Tuning a minibinder against a Bacillota NAD kinase

The starting design is a helical minibinder of 88 residues that lies across helix, strand and loop segments of NAD kinase from Bacillota, the enzyme that phosphorylates NAD to NADP.

Target sequence: MNSKKIILCPNPNRDQGMTVTRAAEKILRELGFQTVVCSPFKDQRPGLFAGYEVRPLLQELRDADLLITFGGDGTILHLAKLVALNKIPVLGINMGGLGFVAELEAGELDALRKLGQWNFAVEQRMMLDVAVLREGRQIFTNLGLNDAVIREGPISHVIHLKISSDGRHLTDIAGDGVIIATPTGSTAYSLSAGGPVVEPEAQTMVVTPICTHNMRFSSYVLSPEHTLTVELERNGRKPVYLFVDESRPFALRSDDRVVVRRSKHVTKLARLSERSFCEIFAQKMLPGGLNDEK

Starting design: SVDEAVDEYLDENIAMVLHIDPDDALTMYNVLVDEFLASQGVQVDLDGQAKLEEIGFPVEEVPYSNPEEQQELKAEMFPLLAKVVKAN

Co-folded model of the target and the binder:
């Protein structure tokens, strides 16, 4: 009936015993889909997958039509680069309540039957292209769904950053670092550092300082059409690191330039429900559950 | 063995690099190396990152237009990846 292939990516720590995954698989196979199981994380023991044959994710992504996660926003974030580079939509099944990116709760699996018509809405989440230029050469590139973070470590120290927009000076930061976030990332590290919440439909880049020492600096909300450049001050003897989402740290040198811009890639999210960002945000960020009427 | 694990990884995944838009090749390479090192239980801490840079880990140009270029990329990457895994 269907020629479509769906990858099931359960986090075994969130779907113990694969109960929700098996229930979802039954629905999808009743609809005629081909299903395969892949591990979303690298160090998962095979026995945690309750008898499933775990297929290599990178191999299966080549011809997949949809990837379904069983976990939370962190699982989707972990896979975001791979699915974006392969142009595959993701449908998140949340194993612990609604997240900002996940689409369904574990108890809402009947909604998967809507996939049978293969006409579900696809929300496109803006991503960042992040590059490091060293001696005029692009020596590092990466892709971020949430943010690019430039900060101190491992020993705390003040760093000095110069930020430019389209070649023109924007601000100087003296502190622990800076976060450049997408709207999706505005509810992650940027929010914890004092940045604004930005709804996903508002195409922006948000620049949020981390613990500034010498100035009153608010977050900047900028057009996504700008190219941001972050440069280290010449007295950067202490280590400074770049992170792009969950990437390993990239050690910056004093003459490096970090270039951040909106990516041509997006994370495609399959949408089956009609819940709005405002509804999700109210549930996630407000203490309304403790004040429920009885 | 380590050498076998690196060789199998390159055989299974280098075609992904070759089928991705050329503009994305360096990004995909960095993503694939992160995934491989983690699959081998290698934790790349800040000292490990310095070692990766010392051995020329980043590839500024990725050859990927045909099977011969695929083999050249594999031959260049194999000693570097195996060295990193063996050092851990």
């Amino acid at each position: 009936m269907n020629s479509k292939k769906i990858i099931l990516c359960p986090n075994p720590n969130r779907d113990q015993g694969m109960t929700v995954t098996r229930a979802a698989e039954k629905i999808l196979r009743e609809l005629g889909f081909q299903t395969v199981v892949c591990s979303p994380f690298k160090d998962q023991r095979p026995g945690l997958f309750a008898g499933y044959e775990v297929r290599p994710l990178l191999q299966e992504l080549r011809d997949a039509d949809l990837l379904i996660t069983f976990g939370g926003d962190g699982t989707i974030l972990h896979l975001a680069k791979l699915v974006a580079l392969n142009k595959i939509p993701v449908l998140g099944i949340n194993m612990g309540g609604l997240g900002f990116v996940a689409e369904l709760e574990a108890g809402e699996l009947d909604a998967l039957r809507k996939l049978g018509q293969w006409n579900f809405a696809v929300e496109q989440r803006m991503m960042l292209d992040v590059a490091v230029l060293r001696e005029g050469r692009q020596i590092f590139t990466n892709l971020g769904l949430n943010d690019a973070v430039i900060r101190e470590g491992p020993i705390s120290h003040v760093i000095h950053l110069k930020i430019s927009s389209d070649g023109r000076h924007l601000t100087d930061i003296a502190g622990d670092g800076v976060i450049i976030a997408t709207p999706t990332g505005s509810t992650a590290y940027s929010l914890s550092a004092g940045g604004p919440v930005v709804e996903p439909e508002a195409q922006t880049m948000v620049v949020t300082p981390i613990c500034t020492h010498n100035m009153r600096f608010s977050s900047y909300v900028l057009s996504p059409e700008h190219t941001l450049t972050v440069e280290l001050e010449r007295n950067g003897r202490k280590p400074v690191y770049l992170f792009v989402d969950e990437s390993r740290p990239f050690a910056l040198r004093s003459d490096d330039r970090v270039v951040v811009r909106r990516s041509k890639h997006v994370t495609k999210l399959a949408r089956l429900s009609e819940r709005s960002f405002c509804e999700i945000f109210a549930q996630k960020m407000l203490p309304g559950g403790l004040n429920d009427e009885k | 063995s380590v050498d076998e694990a690196v060789d199998e990884y390159l055989d299974e995944n280098i075609a992904m690099v070759l089928h991705i838009d050329p503009d994305d090749a360096l990004t995909m390479y960095n993503v694939l190396v992160d995934e491989f090192l983690a699959s081998q239980g290698v934790q790349v801490d800040l000292d490990g990152q310095a070692k990766l840079e010392e051995i020329g880990f980043p590839v500024e140009e990725v050859p990927y237009s045909n099977p011969e270029e695929q083999q050249e990329l594999k031959a260049e990457m194999f000693p570097l990846l195996a060295k990193v895994v063996k050092a851990n």

Binder helix 2 forms the middle of the interface. Its L26, T27 and N30 sit along the target strand that carries F140, T141 and N142, while its M28, V31 and L32 meet a helical patch made of the target's L58, K81, L82 and L85. Salt bridges flank this region, from binder D21 and D24 to target K264 and from binder D34 to target R248. Binder helix 1 rests against target L58 and R62, and helix 3 reaches the loop around target P249.

All structures and outcomes here are computed, and none has been confirmed by experiment. Each mutant carries substitutions in the binder and is compared with the template, meaning the best design up to that point.

1. D24A ranks worse than the starting design. Binder D24, early in helix 2, forms a salt bridge with target K264, hydrogen bonds to target H265 and lies against target L85. Alanine can make neither polar interaction, which probably explains the drop, although the mutant cannot be placed reliably enough to read its contacts.

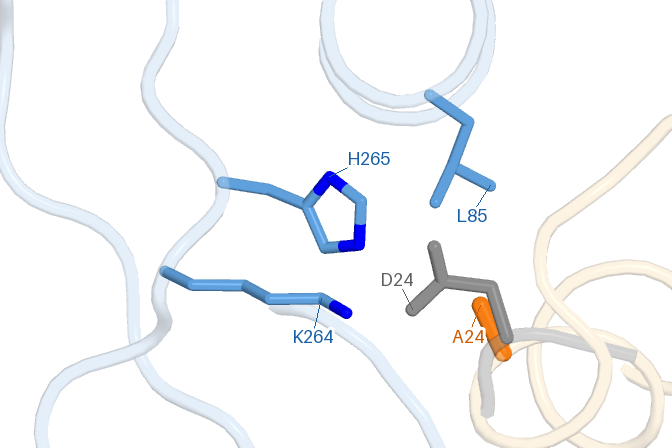
D24A near target L85, K264 and H265, with the old side chain in gray, the new one in orange and target residues in blue. Dashes in these pictures mark polar contacts in a single prediction; a bond that most other predictions lack is treated as absent in the text.

2. E35A scores far below the template. In the starting model this helix 2 glutamate only grazes target K42, H78 and L82, so its contacts do not account for so large a loss, and the mutant's binding mode is uncertain. One possibility is that the site needs a long polar side chain to reach the target.

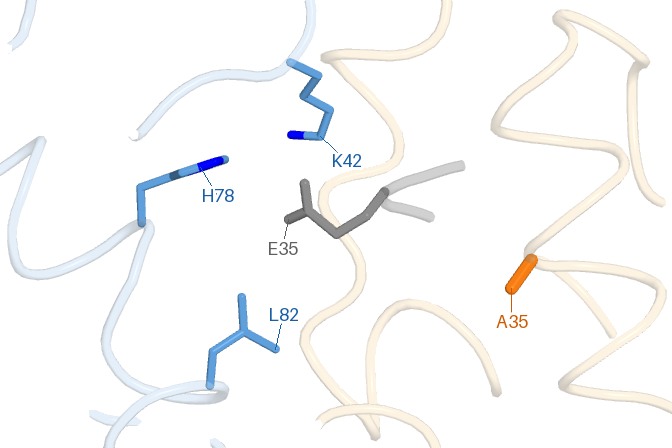
E35A laid onto the template's pose, with target K42, H78 and L82.

3. T27Q is predicted to be strongly deleterious. Binder T27 makes hydrogen bonds to target T141, including through backbone, and sits against target N142. With glutamine, the model finds no convincing way to dock the binder. A short, branched threonine seems to suit this close approach to the strand, whereas glutamine carries its polar group farther out and may not fit.

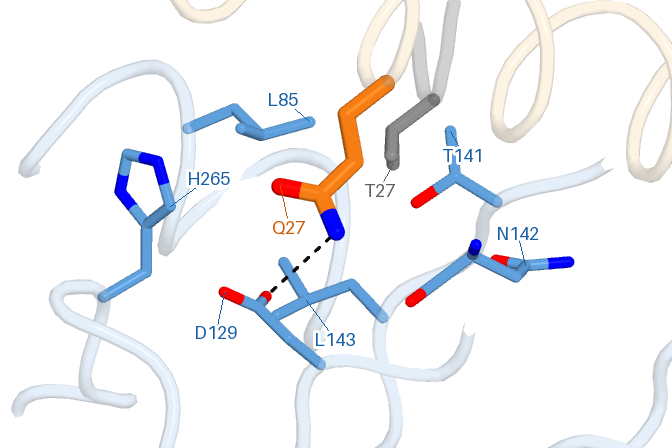
T27Q among target L85, D129, T141, N142, L143 and H265.

4. V31D ranks far worse. The valine, in the middle of helix 2, rests on target K81 and L82, and the mutant has no dependable pose. A nearby lysine might seem to invite an aspartate, but much of a lysine side chain is hydrocarbon. The likely problem is the cost of stripping water from a short carboxylate pressed against a largely nonpolar surface.

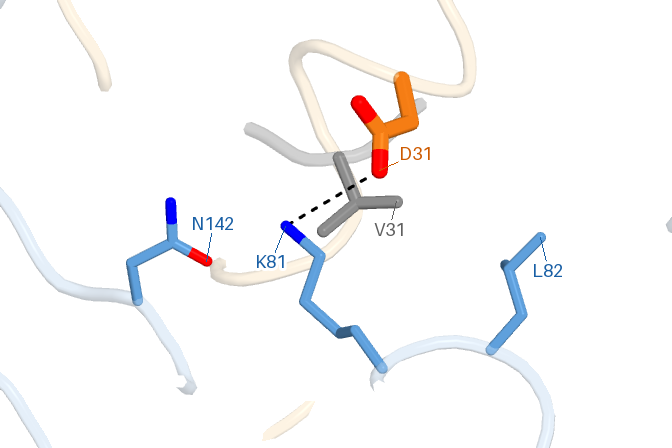
V31D beside target K81, L82 and N142.

5. D34E scores far below the template. Binder D34 forms a salt bridge with target R248, and although glutamate keeps the charge, the complex is no longer predicted with confidence. This suggests that the pairing depends on geometry, since an extra methylene shifts the carboxylate and gives it more freedom to move.

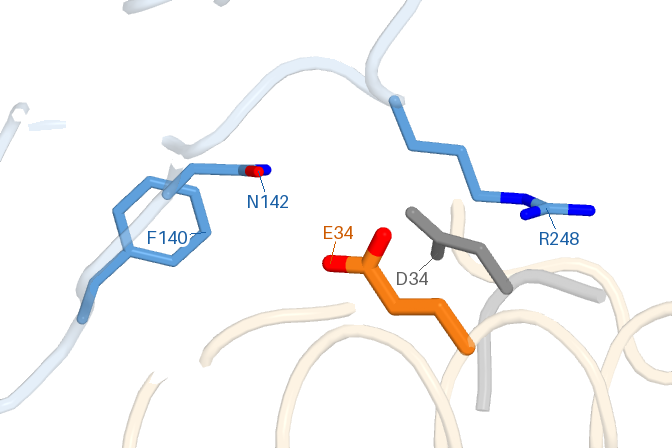
D34E with target F140, N142 and R248.

6. L26I/E53Q is predicted to be deleterious, so the starting design remains the template. Binder L26 lies on target F140 and T141, while binder E53, in helix 3, makes only glancing contact with target A251. Isoleucine moves the branch point toward the backbone, which could spoil the fit to the strand, and glutamine removes a charge. The mutant's placement is unclear, and the loss cannot be assigned to either substitution.

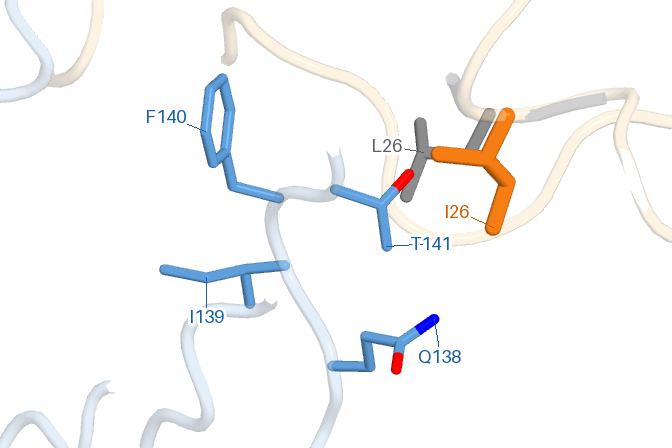
L26I next to target Q138, I139, F140 and T141.

7. Y9F/E76K scores far above the template and replaces it. Neither position 9 in helix 1 nor position 76 in helix 4 has a consistent target contact before or after. Elsewhere, binder E12 gains a salt bridge with target K42, and binder Q49 settles against target F250 and hydrogen bonds to the backbone of target A251. Binder V44 leaves target R248, and binder L46 leaves target P154 and Y241. Removing a hydroxyl and reversing a charge apparently act indirectly on how the binder sits, and this mutant alone cannot separate the two.

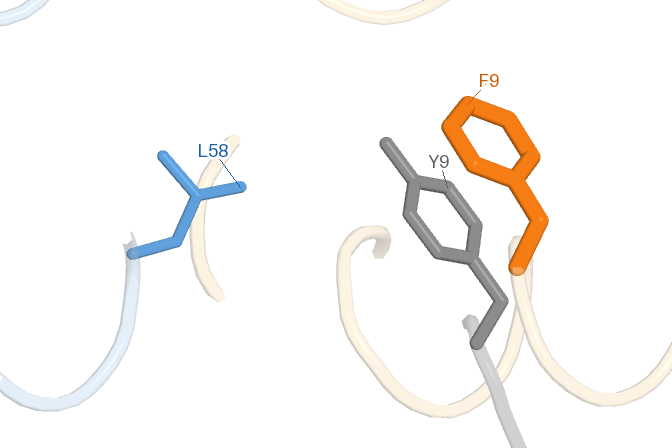
Y9F, shown with target L58.

8. V33P/L37I ranks far worse than the new template. Both original residues belong to helix 2 and only brush target R248, and no trustworthy pose emerges for the mutant. Proline lacks the amide hydrogen that a mid-helix position needs, and isoleucine favors a helix less than leucine does. Distortion of the main binding helix is a reasonable inference, though neither substitution is tested alone.

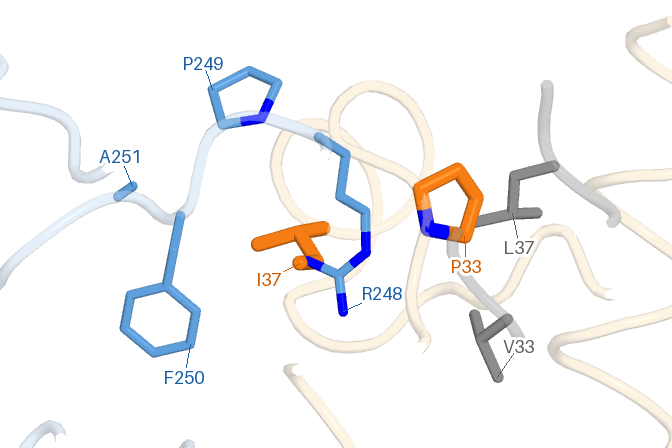
V33P/L37I laid onto the template's pose, with target R248, P249, F250 and A251.

9. A15W scores below the template. The helix 1 alanine hardly reaches target R62, whereas tryptophan lies against it, and binder V44 regains its contact with target R248. However, the salt bridge from binder E12 to target K42 disappears, as does the hydrogen bond from binder Q49 to target A251. The bulky ring may shift the binder enough to cost more elsewhere than it gains locally.

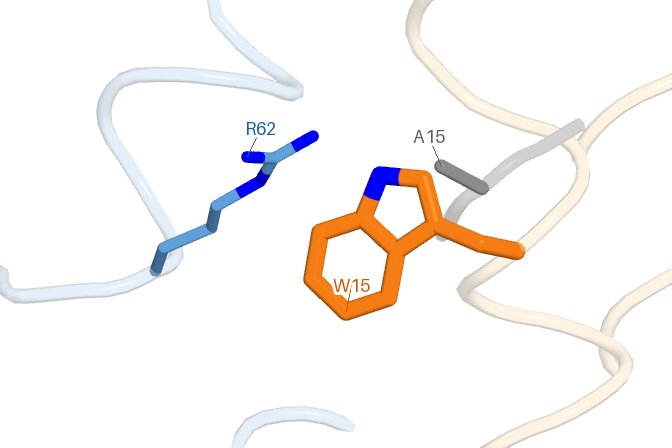
A15W beside target R62.

10. N13L is predicted to be strongly beneficial and is carried forward. In the template, this helix 1 asparagine only skims target L58, and the leucine has no persistent target contact at all. The gains come from its neighbors, as binder E12 now meets target L58 and binder M16 meets target N86. Leucine is a much better helix former than asparagine, so it may steady helix 1 or improve its packing within the binder.

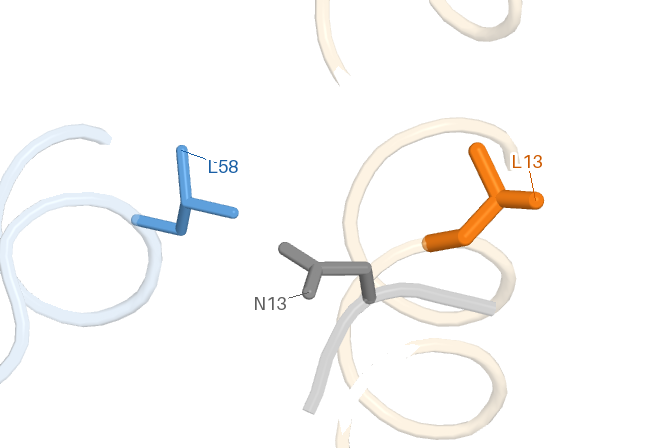
N13L, shown with target L58.

11. P58L ranks better and joins the template. Binder position 58, in helix 3, makes no lasting contact with the target as either residue. Next to it, binder F57 gains a contact with target I139, while binder V31 loses its contact with target L82. Replacing proline plausibly relaxes the local backbone and lets the neighboring phenylalanine reach a nonpolar spot on the target strand.

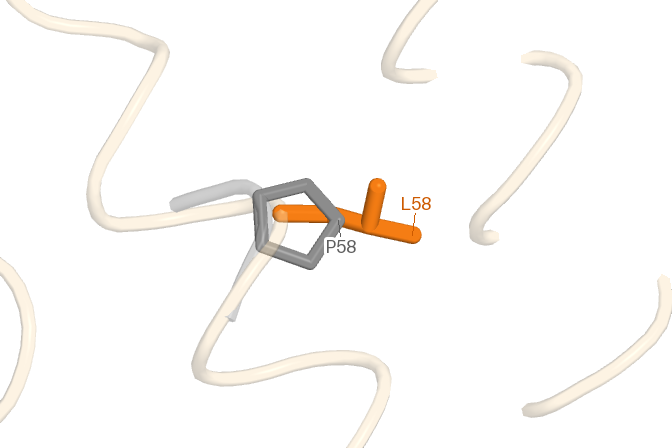
P58L in the binder, with no target residue close enough to be drawn.

12. F9Y is predicted to be neutral, and the template keeps F9. Neither ring engages the target consistently, and the only contact lost is between binder E12 and target L58. Because this reverses half of mutant 7 at no clear cost, it points to E76K as the likelier source of that gain. The inference is tentative, since N13L and P58L have been added in the meantime.

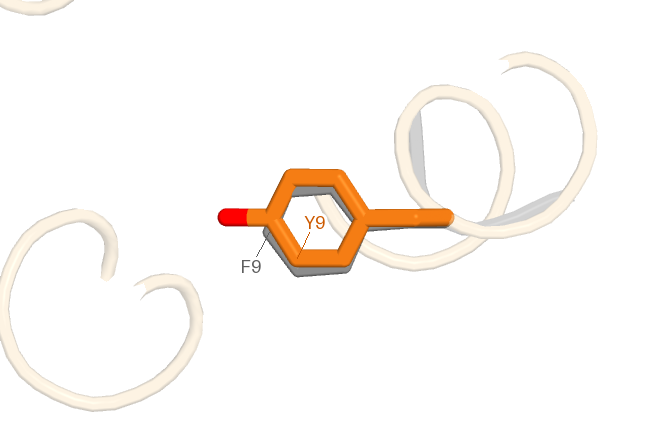
F9Y in the binder, with no target residue near enough to show.

13. F36I scores level with the template and is not kept. The helix 2 phenylalanine has only marginal contact with target K42, and isoleucine makes no regular contact. The aromatic ring therefore seems to add little to the interface, at least when another hydrophobic side chain takes its place.

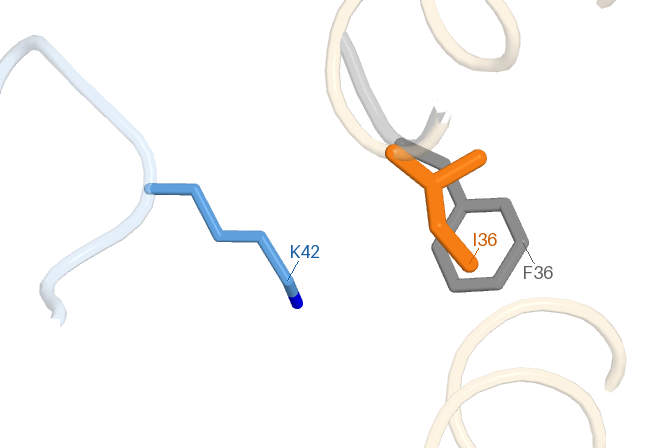
F36I, shown with target K42.

14. E35K ranks about the same, so E35 stays. In the current template the glutamate lies against target K42 and hydrogen bonds to that residue's backbone and to target H78. Lysine instead bonds to both the side chain and the backbone of target H78, while binder H19 loses its hydrogen bond to the backbone of target R62. Taken with E35A, this suggests that reach and hydrogen bonding matter more here than the sign of the charge, although the two mutants come from different templates.

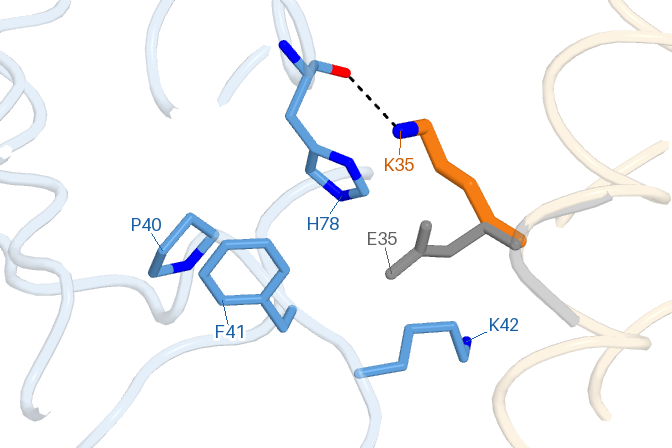
E35K with target P40, F41, K42 and H78.

15. V31Y is predicted to be neutral, leaving the template unchanged. Tyrosine keeps the valine's contact with target K81, adds target L82 and hydrogen bonds to the backbone of target H78. Losses elsewhere may offset this: binder E12 and T27 come away from target L58 and L85 respectively, and binder H19 loses its bond to target R62. Compared with V31D on the starting design, the result suggests that this site accepts extra bulk much more readily than a negative charge.

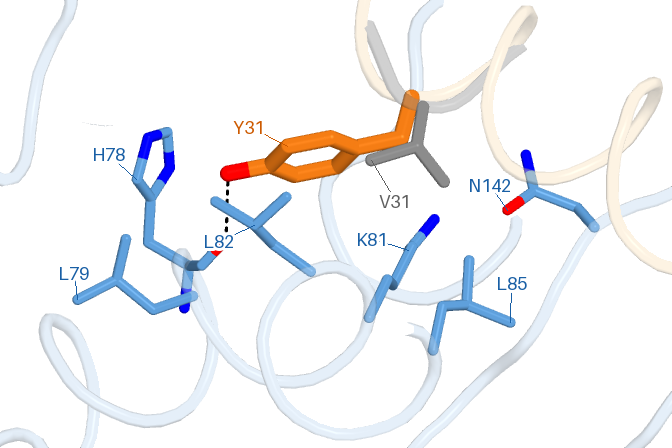
V31Y among target H78, L79, K81, L82, L85 and N142.

16. A5D/A15D scores on a par with the template and is not carried forward. Binder position 5 has no stable target contact either way, while D15 forms a salt bridge with target R62, which alanine scarcely reached. Meanwhile binder E12 loses target L58, and binder H19 loses its hydrogen bond to the target R62 backbone. As with A15W, a new contact at position 15 comes with losses elsewhere, though here A5D could also play a part.

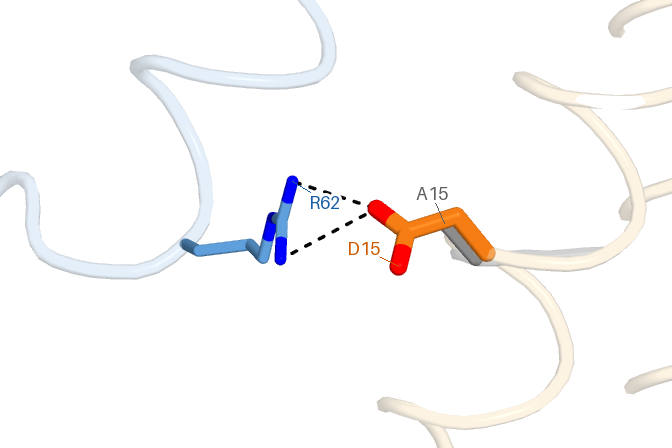
A15D beside target R62.

17. I20L ranks neither better nor worse, and the template keeps I20. From the loop between binder helices 1 and 2, isoleucine only just reaches target L85 and N86, while leucine rests against both. The hydrogen bond from binder H19 to the backbone of target R62 is again lost, which may cancel the closer packing.

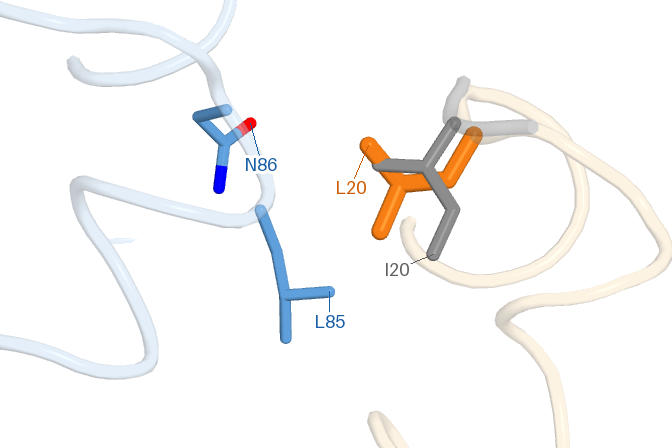
I20L next to target L85 and N86.

The best design overall is mutant 11, which carries Y9F/N13L/P58L/E76K. It ranks far better than the starting design, and its interface is predicted with confidence.

Final design: SVDEAVDEFLDELIAMVLHIDPDDALTMYNVLVDEFLASQGVQVDLDGQAKLEEIGFLVEEVPYSNPEEQQELKAKMFPLLAKVVKAN

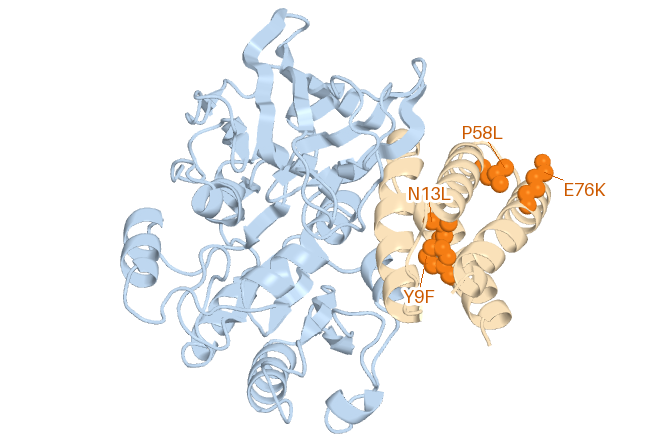
The final complex, with the target in pale blue, the binder in pale orange and the side chains that differ from the start as orange spheres.

Against this target, the predictions favor an unbroken helix 2 with closely fitted polar residues: aspartate at binder position 24 beside target H265, threonine at 27 against target T141, and aspartate rather than glutamate at 34 for target R248. Binder position 31 does well with an uncharged side chain that can lie on target K81, such as valine or tyrosine, and position 35 with a long hydrogen bonding one of either charge. In the model, binder L26 and N30 cover the strand at target F140, and binder M16, M28 and L32 supply nonpolar packing around target L58 and L85. On the flanks, binder E12, D21 and E53 pair with target K42, K264 and R134 respectively, and binder Q49 and F57 hold helix 3 against the target.

The predicted gains all come from positions with little or no direct target contact, including leucines in place of a helical asparagine and proline, which appear to help their neighbors engage. The predictions disfavor alanine at binder position 24 or 35, glutamine at 27, aspartate at 31, tryptophan at 15, and the pairs V33P/L37I and L26I/E53Q. Added contacts at positions 15, 20 and 31 bring no predicted improvement, so each new contact is best weighed against what the rest of the interface gives up.